Engineer: The target is large ribosomal subunit protein mL53 from Chytriomycetaceae: MAPAFLAFVDKLAINFAPIAKSSRSARTFLFQITADGHKDLNPKLALAVNQNDSIRKPSIEVTYRDKKHLVIESGSLKVADIMRDIQKHAKKLQLEEDTKNSS

The starting nanobody, numbered sequentially along its chain, is: QVQLVESGGGLVQAGGSLRLSCAASGSLSRFDSMGWYRQAPGKERELVAAILLMVNLPYYADSVKGRFTISRDNAKNTVYLQMNSLKPEDTAVYYCAAIEYETDTLYWGQGTQVTVSS

Computed backbone of the complex, before any changes:
């Protein structure tokens, strides 16, 4: 299932080498965020998949709908760590949305 | 544990075509990514094409875009590289490579020679 934080993300760029050990979490992250339902969560998400064999430091770049920008160097991180880092700000945006709806 | 066997190399005139095959000793579902590297004499090995198997997403080096196509046949546990409009600078030993999903182990084939004469 695609992660719910996608609803709060405008742009997502995933930068990695196609066949490299250090890019495993970036490749797995790409698989998980393109899982079924991701278009229902955010049909306007701008997803960039940047593959280049010379990339030594894979990264994931997130631009949230409030324009906050996050860059994660993913080469030494597990997918769960990447998800947790992105979810921190998405949780704040979810709480703000929930507060608006209750008032 | 995992064996990758390349075939399909040979001598071809410029403008010709070849199809390389990489047969894996087990199911392709165990791999995260597979692809083809090449190494010309005196040069460093370079990635030519790859496929992210779980999302079926190909990659091509700029030097081969529009001429080479990577594909797979899951029933035969085989990845292919269709090479069209071959040029003398495509002459190299071509190696299949794969990263196993669970172990993150990189496997290499033995290589197959491609020679493109002018």
């Amino acid at each position: 299932m695609a992660p719910a934080f996608l609803a709060f993300v405008d742009k997502l760029a995933i930068n990695f080498a196609p066949i490299a050990k250090s890019s495993r979490s970036a490749r797995t992250f790409l698989f998980q965020i393109t899982a079924d339902g991701h278009k229902d969560l955010n049909p306007k998400l701008a997803l960039a998949v940047n593959q280049n064999d010379s990339i030594r430091k894979p990264s994931i770049e997130v631009t949230y709908r409030d324009k906050k920008h996050l860059v994660i160097e993913s080469g030494s991180l597990k997918v769960a760590d990447i998800m947790r880092d992105i979810q921190k700000h998405a949780k704040k945006l979810q709480l703000e949305e929930d507060t608006k709806n209750s008032s | 544990q995992v064996q990758l066997v390349e075939s399909g190399g040979g001598l071809v005139q410029a403008g010709g075509s070849l199809r390389l095959s990489c047969a894996a000793s087990g199911s392709l579902s165990r791999f995260d990514s597979m692809g083809w590297y090449r190494q010309a004499p005196g040069k460093e090995r370079e990635l030519v094409a790859a496929i992210l198997l779980m999302v079926n997403l190909p990659y091509y080096a700029d030097s081969v875009k529009g001429r080479f196509t990577i594909s797979r046949d899951n029933a035969k546990n085989t990845v292919y590289l269709q090479m069209n409009s071959l040029k003398p600078e495509d002459t190299a030993v071509y190696y299949c490579a794969a990263i196993e999903y669970e172990t993150d182990t990189l496997y290499w084939g033995q290589g197959t020679q491609v020679t493109v004469s002018s």

Analyst: The structures and the verdicts on binding are all computed rather than measured.

Engineer: The first trial is D32I in the binder's CDR1, where the aspartate lies against target R27 and forms a salt bridge. What happens?

Analyst: Predicted affinity is lower, so the starting design remains the incumbent. Isoleucine still touches R27, and binder E102 gains a backbone hydrogen bond to target R24. But a hydrocarbon cannot pair with arginine's charge, which probably explains the loss.

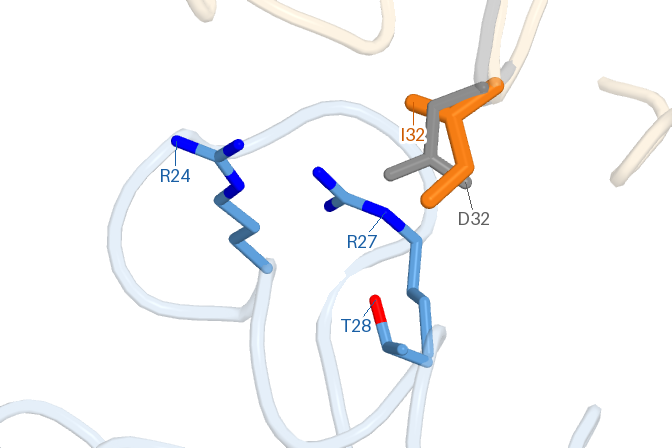
D32I with target R24, R27 and T28, showing the old side chain in gray, the new in orange and the target's residues in blue. Here and below, any dashes link polar atoms that lie close in one sampled model; the text goes by what most predictions agree on, which may be fewer bonds.

Engineer: What about S33F with G35T? In CDR1, S33 hydrogen-bonds to the backbone of target P18, and G35 grazes target I19.

Analyst: The pair is far less likely to bind, by the model, and is dropped. No reliable pose emerges. Both substitutions add bulk beside the target's P18–I19 loop, so crowding is plausible, though either could be responsible.

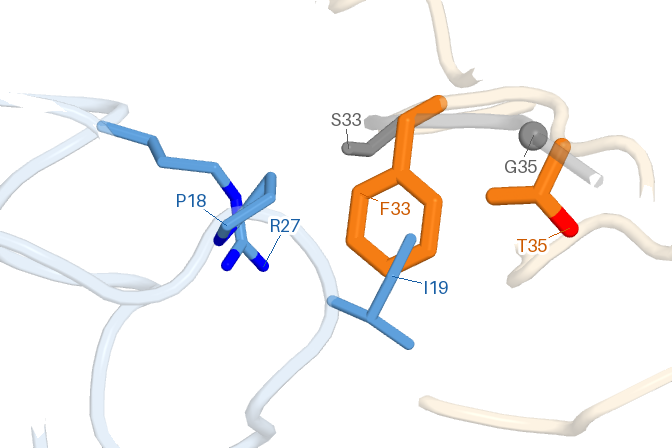
S33F and G35T with target P18, I19 and R27.

Engineer: In CDR2, L52 rests on target F16 and R27, and L57 on target V49. How do L52I and L57A fare?

Analyst: They come out far behind in the prediction. I52 keeps both partners and adds target Q51, and binder V55 reaches target L30. However, A57 only brushes Q51, and binder S33 loses its hydrogen bond. Uncovering hydrophobic V49 may be costly, as may the changed branching at 52.

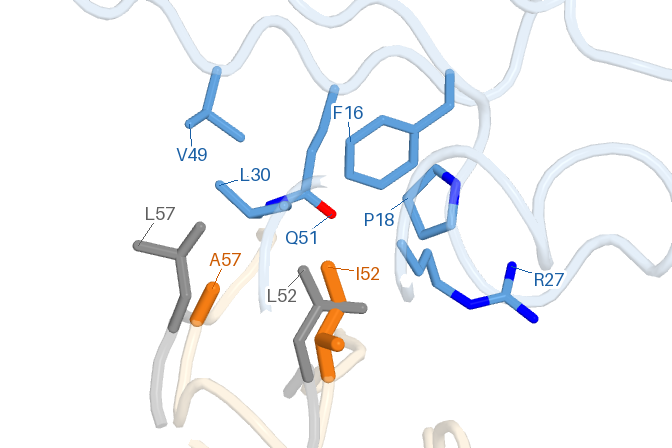
L52I and L57A with target F16, P18, R27, L30, V49 and Q51.

Engineer: Take A50L with I99F. A50 in CDR2 sits against target P18 and I19, while I99 in CDR3 contacts target I19 and K21.

Analyst: Predicted affinity is much lower, and the incumbent stands. The model cannot place this binder with confidence. Two larger side chains flanking I19 may leave too little room for the target's loop.

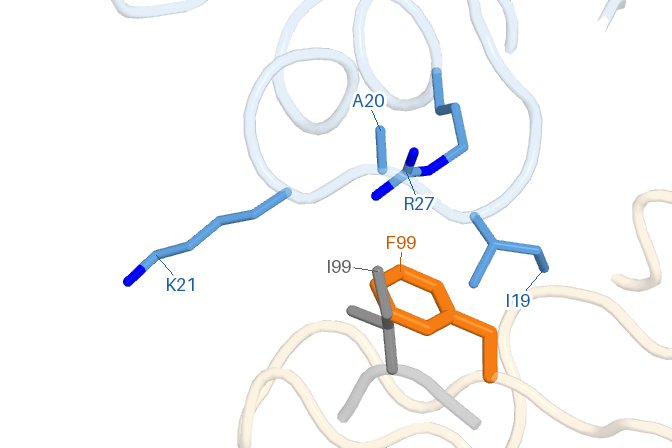
I99F with target I19, A20, K21 and R27.

Engineer: And D104L in CDR3, where the aspartate lies along target K21 and R24?

Analyst: That is predicted to be neutral and is not kept. Leucine touches the same residues, while binder E102 gains a backbone hydrogen bond to R24 and binder S33 loses its own to target P18. Lysine and arginine have long hydrocarbon stems, which may let a nonpolar neighbor serve equally well.

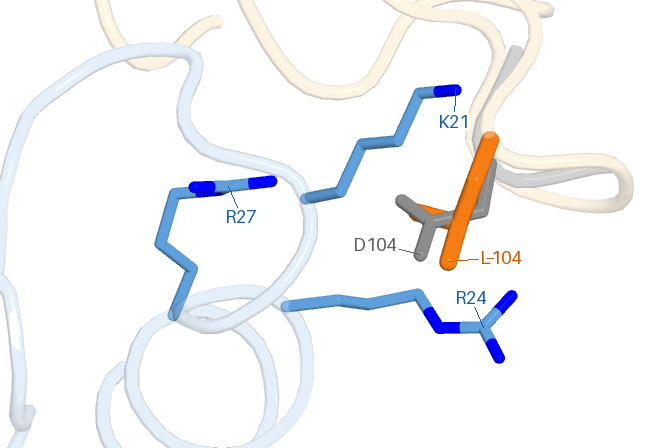
D104L with target K21, R24 and R27.

Engineer: Y101R and T103S are also in CDR3. Y101 hydrogen-bonds through its backbone to target R24, and T103 has no lasting contact.

Analyst: This pair comes out ahead in the prediction and becomes the incumbent. R101 keeps the backbone bond, which needs no particular side chain, and S103 stays clear of the target. The contacts don't explain the gain, and neither substitution can be credited alone.

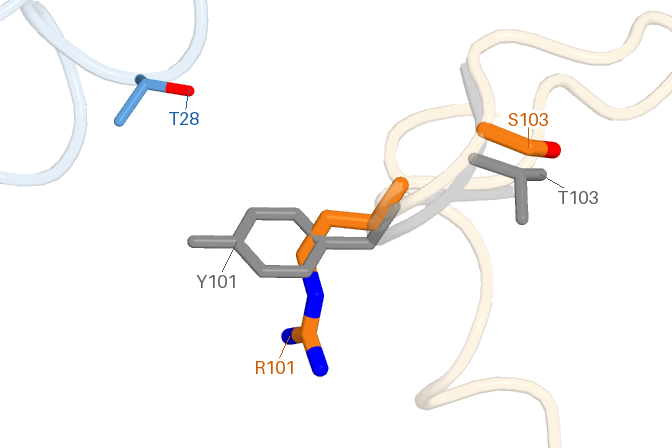
Y101R and T103S with target T28.

Engineer: On that design, what about I99T with R101N? I99 contacts target I19, A20 and K21, and R101 has the backbone bond to target R24.

Analyst: Predicted affinity is about unchanged, so the incumbent stays. Both new residues make only glancing contact, and binder A50 and L57 lose their packing on target P18 and V49. In return, binder S33 hydrogen-bonds to target R27, the backbone of binder E102 bonds to R24, and binder L47 meets I19. These changes may cancel.

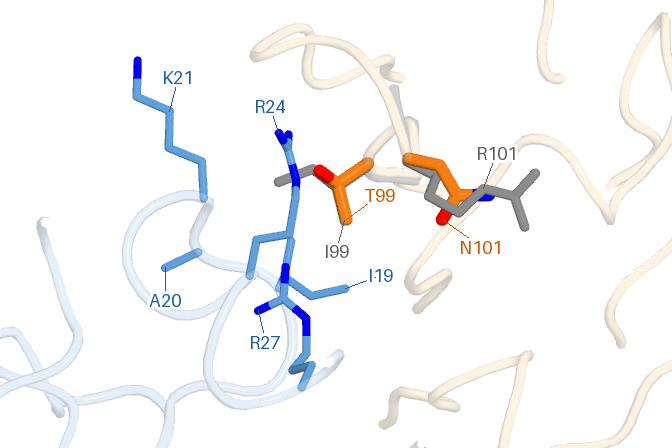
I99T and R101N with target I19, A20, K21, R24 and R27.

Engineer: How does M54R do? That CDR2 methionine leans on target F31.

Analyst: It is predicted to be beneficial and is carried forward. Arginine keeps the F31 contact and adds a hydrogen bond to target T28. It probably suits this helix because its stem can cover the aromatic ring while its polar tip reaches the threonine.

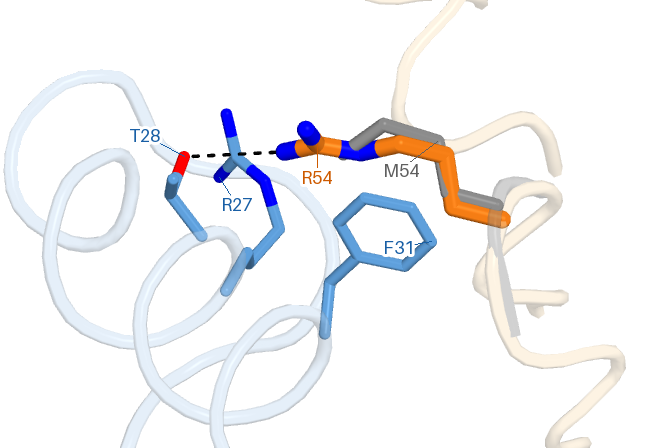
M54R with target R27, T28 and F31.

Engineer: Next, L57M with D104N. L57 touches target V49, and D104 now lies against target K21 and R24, with salt bridges to R24 and R27.

Analyst: Predicted affinity is higher, and both enter the incumbent. M57 spans target L30 and V49. N104 keeps the packing and replaces the salt bridges with hydrogen bonds to R27 and the K21 backbone. Binder Y37 also settles against target I19, and binder L52 against target P18 and Q51. Methionine's reach and the amide's ability to both donate and accept hydrogen bonds may each help.

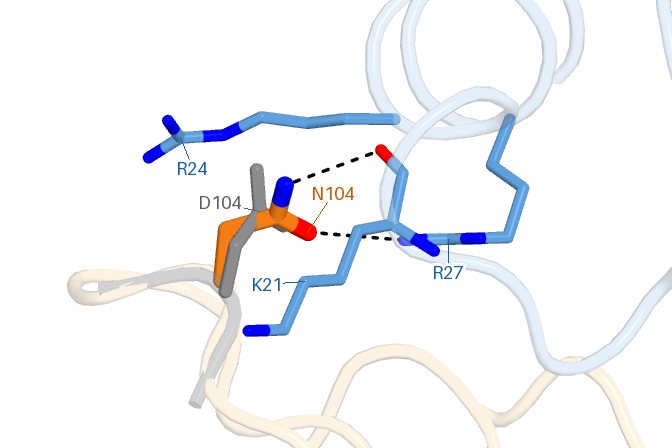
D104N with target K21, R24 and R27.

Engineer: What of D32N with V55I? D32 has its salt bridge to target R27, and V55 in CDR2 covers target L30 and F31.

Analyst: The design is less likely to bind, by the model, and is set aside. I55 keeps both partners, but N32 hardly reaches R27. Binder L52 slips off target P18 and Q51, and binder R54 loses its bond to target T28. As with D32I, the missing charge is the likely cause.

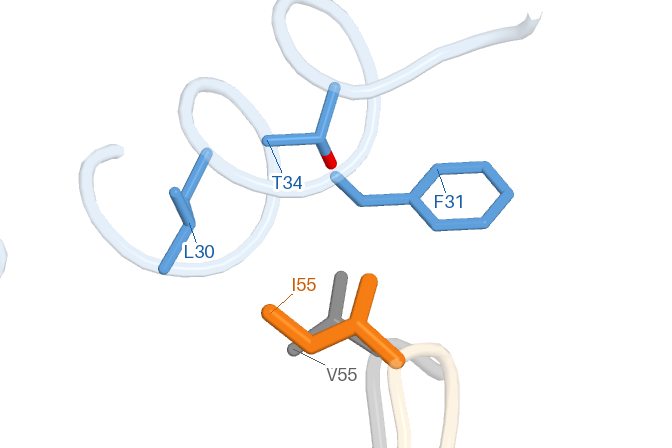
V55I with target L30, F31 and T34.

Engineer: Suppose V55I comes with L52D instead. V55 is on target L30 and F31, and L52 sits among target F16, P18, R27 and Q51.

Analyst: That combination is predicted to be deleterious. I55 again holds its contacts, but D52 makes no stable ones. Binder D32, S33 and Y37 also lose contacts with target R27, P18 and I19, respectively. A carboxylate probably fits poorly in this largely nonpolar site, even with an arginine nearby.

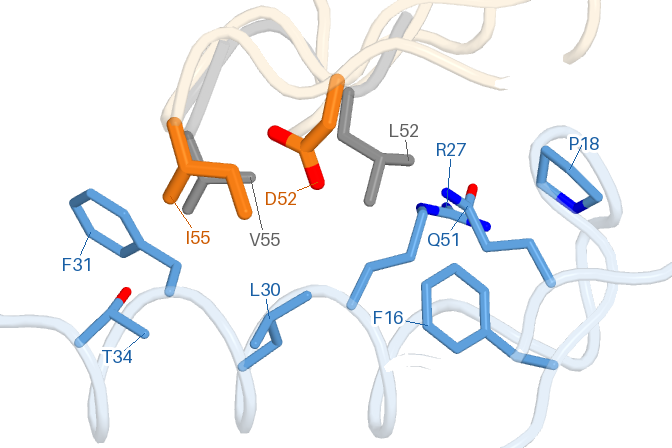
L52D and V55I with target F16, P18, R27, L30, F31, T34 and Q51.

Engineer: And D32I with N104G? D32 pairs with target R27, while N104 lies on target K21 and R24 and hydrogen-bonds to R27 and the K21 backbone.

Analyst: Predicted affinity is far lower. The binder adopts a different pose, with I32 on target V49 and G104 just brushing the target's L47. Removing two polar partners of R27 together may take away what orients the binder.

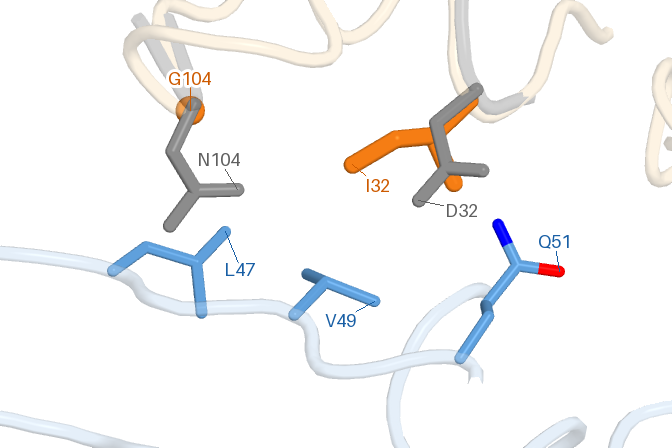
N104G and D32I with target L47, V49 and Q51, the old binder laid onto the new pose.

Engineer: Consider I99T with N104D. I99 contacts target I19 and A20, and N104 has those bonds to target K21 and R27.

Analyst: They come out behind in the prediction. T99 only skims I19 and R27. D104 touches K21 and forms a salt bridge with target R24, but lacks the amide's hydrogen bonds. Binder Y37, A50 and L52 also lose packing on the target's P18–I19 loop. The salt bridge apparently cannot offset these losses, though the cause may be shared.

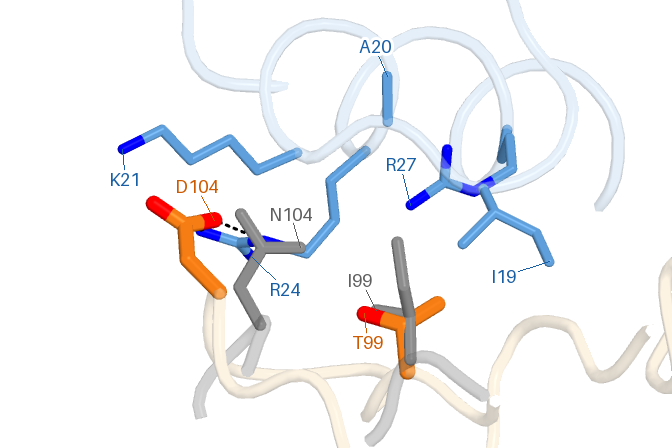
N104D and I99T with target I19, A20, K21, R24 and R27.

Engineer: What happens with D32N and L52E? D32 bridges to target R27, and L52 nestles among target F16, P18, R27 and Q51.

Analyst: The pair is predicted to be strongly deleterious. The pose shifts, and neither new residue keeps a steady contact. Binder S33 and A50 let go of P18, and binder R54 loses its bond to target T28. Losing a charge pair and a hydrophobic anchor together probably unseats the binder.

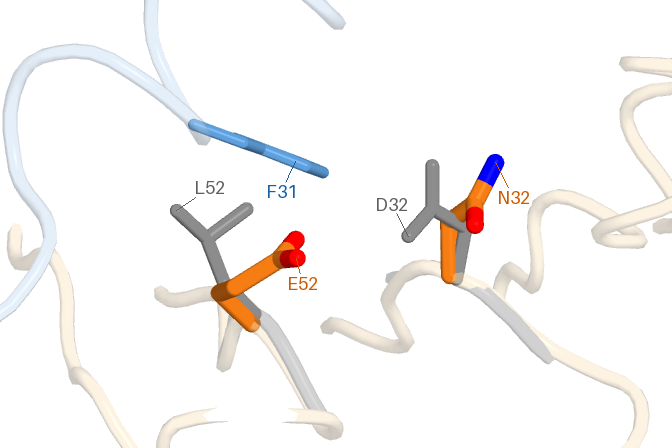
L52E and D32N with target F31, the old binder laid onto the new pose.

Engineer: How about I99M alone, replacing the isoleucine against target I19 and A20?

Analyst: It comes out level in the prediction, so I99 stays. Methionine keeps both contacts and adds target K21, while binder Y37 loses packing on I19 and binder N104 its bond to target R27. A flexible nonpolar chain seems to fit without any net advantage.

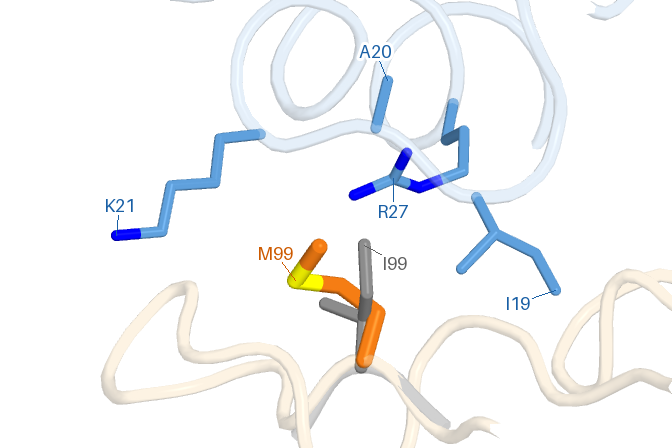
I99M with target I19, A20, K21 and R27.

Engineer: Now S33T with A97V. S33 bonds to the backbone of target P18, and A97 in CDR3 grazes target I19.

Analyst: This design is about as likely to bind, by the model, and is not adopted. T33 trades the hydrogen bond for packing on I19 and target R27. V97 and binder L47 also meet I19, while binder L52 leaves P18. Modest extra bulk appears tolerable, perhaps because new packing replaces what is lost.

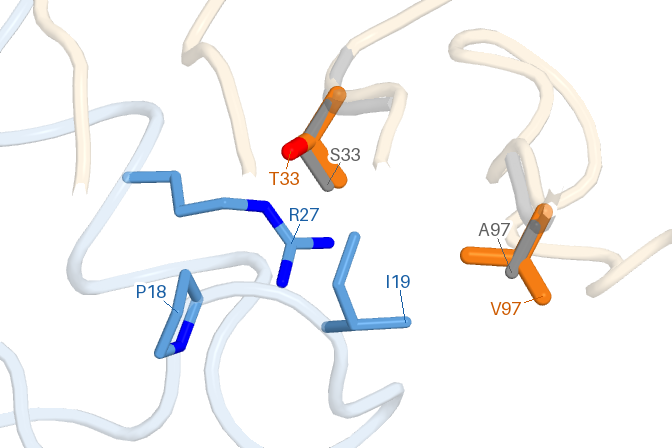
S33T and A97V with target P18, I19 and R27.

Engineer: What about Y59G, removing the CDR2 ring that rests on target P18 and Q51?

Analyst: The substitution is predicted to be neutral, and Y59 is retained. Glycine scarcely contacts Q51, but binder Y37 now touches and hydrogen-bonds to target D53. Either that compensates or the ring contributes little.

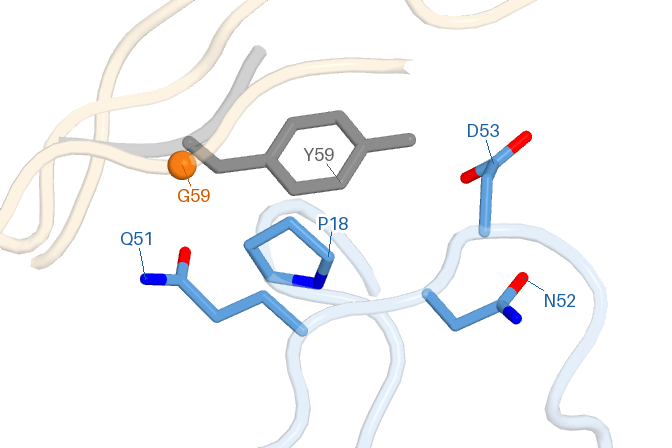
Y59G with target P18, Q51, N52 and D53.

Engineer: And M34F with R54V? M34 in CDR1 grazes target I19, while R54 lies on target T28 and F31 and hydrogen-bonds to T28.

Analyst: Predicted affinity is lower, and the incumbent holds. F34 remains marginal to the interface, and V54 reaches only F31. Binder D32 and L52 lose packing on target R27 and Q51. Losing T28 fits the earlier gain from M54R, although bulkier F34 could also disturb the binder's core.

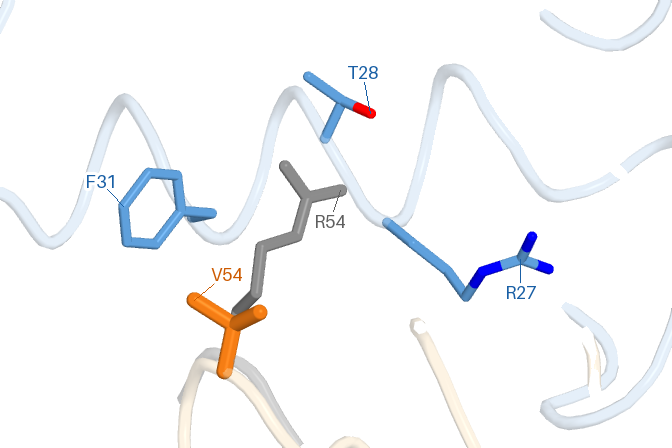
R54V with target R27, T28 and F31.

Engineer: What does V55I do by itself, where valine covers target L30 and F31?

Analyst: Predicted affinity is essentially the same, so V55 stays. Isoleucine keeps both contacts, though binder L52, R54 and M57 lose packing on target P18, T28 and L30, respectively. This tolerance suggests that D32N and L52D drove the losses when each was paired with V55I.

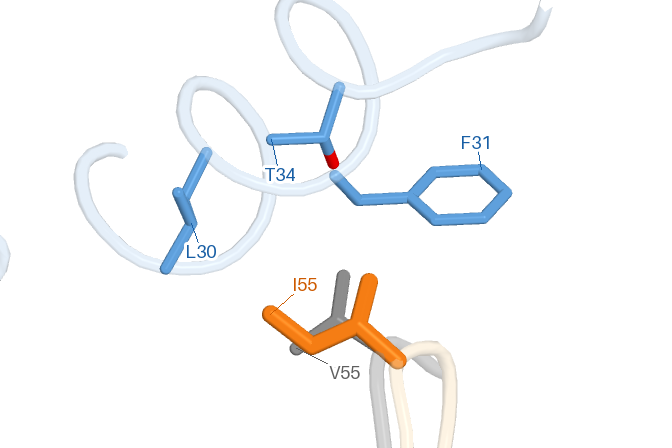
V55I with target L30, F31 and T34.

Engineer: Which design is best overall?

Analyst: The incumbent carrying M54R, L57M, Y101R, T103S and D104N. Its modelled interface is confident, and it comes out far ahead of the start in the prediction: QVQLVESGGGLVQAGGSLRLSCAASGSLSRFDSMGWYRQAPGKERELVAAILLRVNMPYYADSVKGRFTISRDNAKNTVYLQMNSLKPEDTAVYYCAAIERESNTLYWGQGTQVTVSS

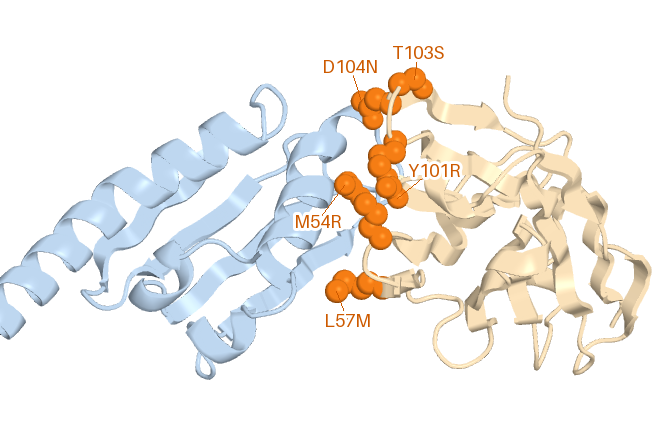
The whole final complex, with the target in pale blue, the binder in pale orange and side chains that differ from the start as orange spheres.

Engineer: What does this target want from a binder?

Analyst: The predictions favor an acidic residue at binder position 32 facing target R27, and leucine at 52 against target F16 and P18. Along the target's helix, they favor arginine at 54 reaching T28 and F31, valine or isoleucine at 55, and a long nonpolar side chain at 57 spanning L30 and V49.

Around the target's P18–I19 loop, the favored design has small residues at binder 33, 35 and 50, hydrogen bonding from Y37, and an aliphatic residue at 99, where methionine also serves. CDR3 meets target R24 through its backbone, and asparagine at 104 bonds to target K21 and R27, though its predicted benefit is not separated from that of M57. Binder position 59 looks permissive.

The predictions argue against removing the charge at 32 or putting an acid at 52. With less certainty, since these substitutions came in pairs, they also discourage cutting back 54, 57 or 104, or crowding the target's loop with large side chains.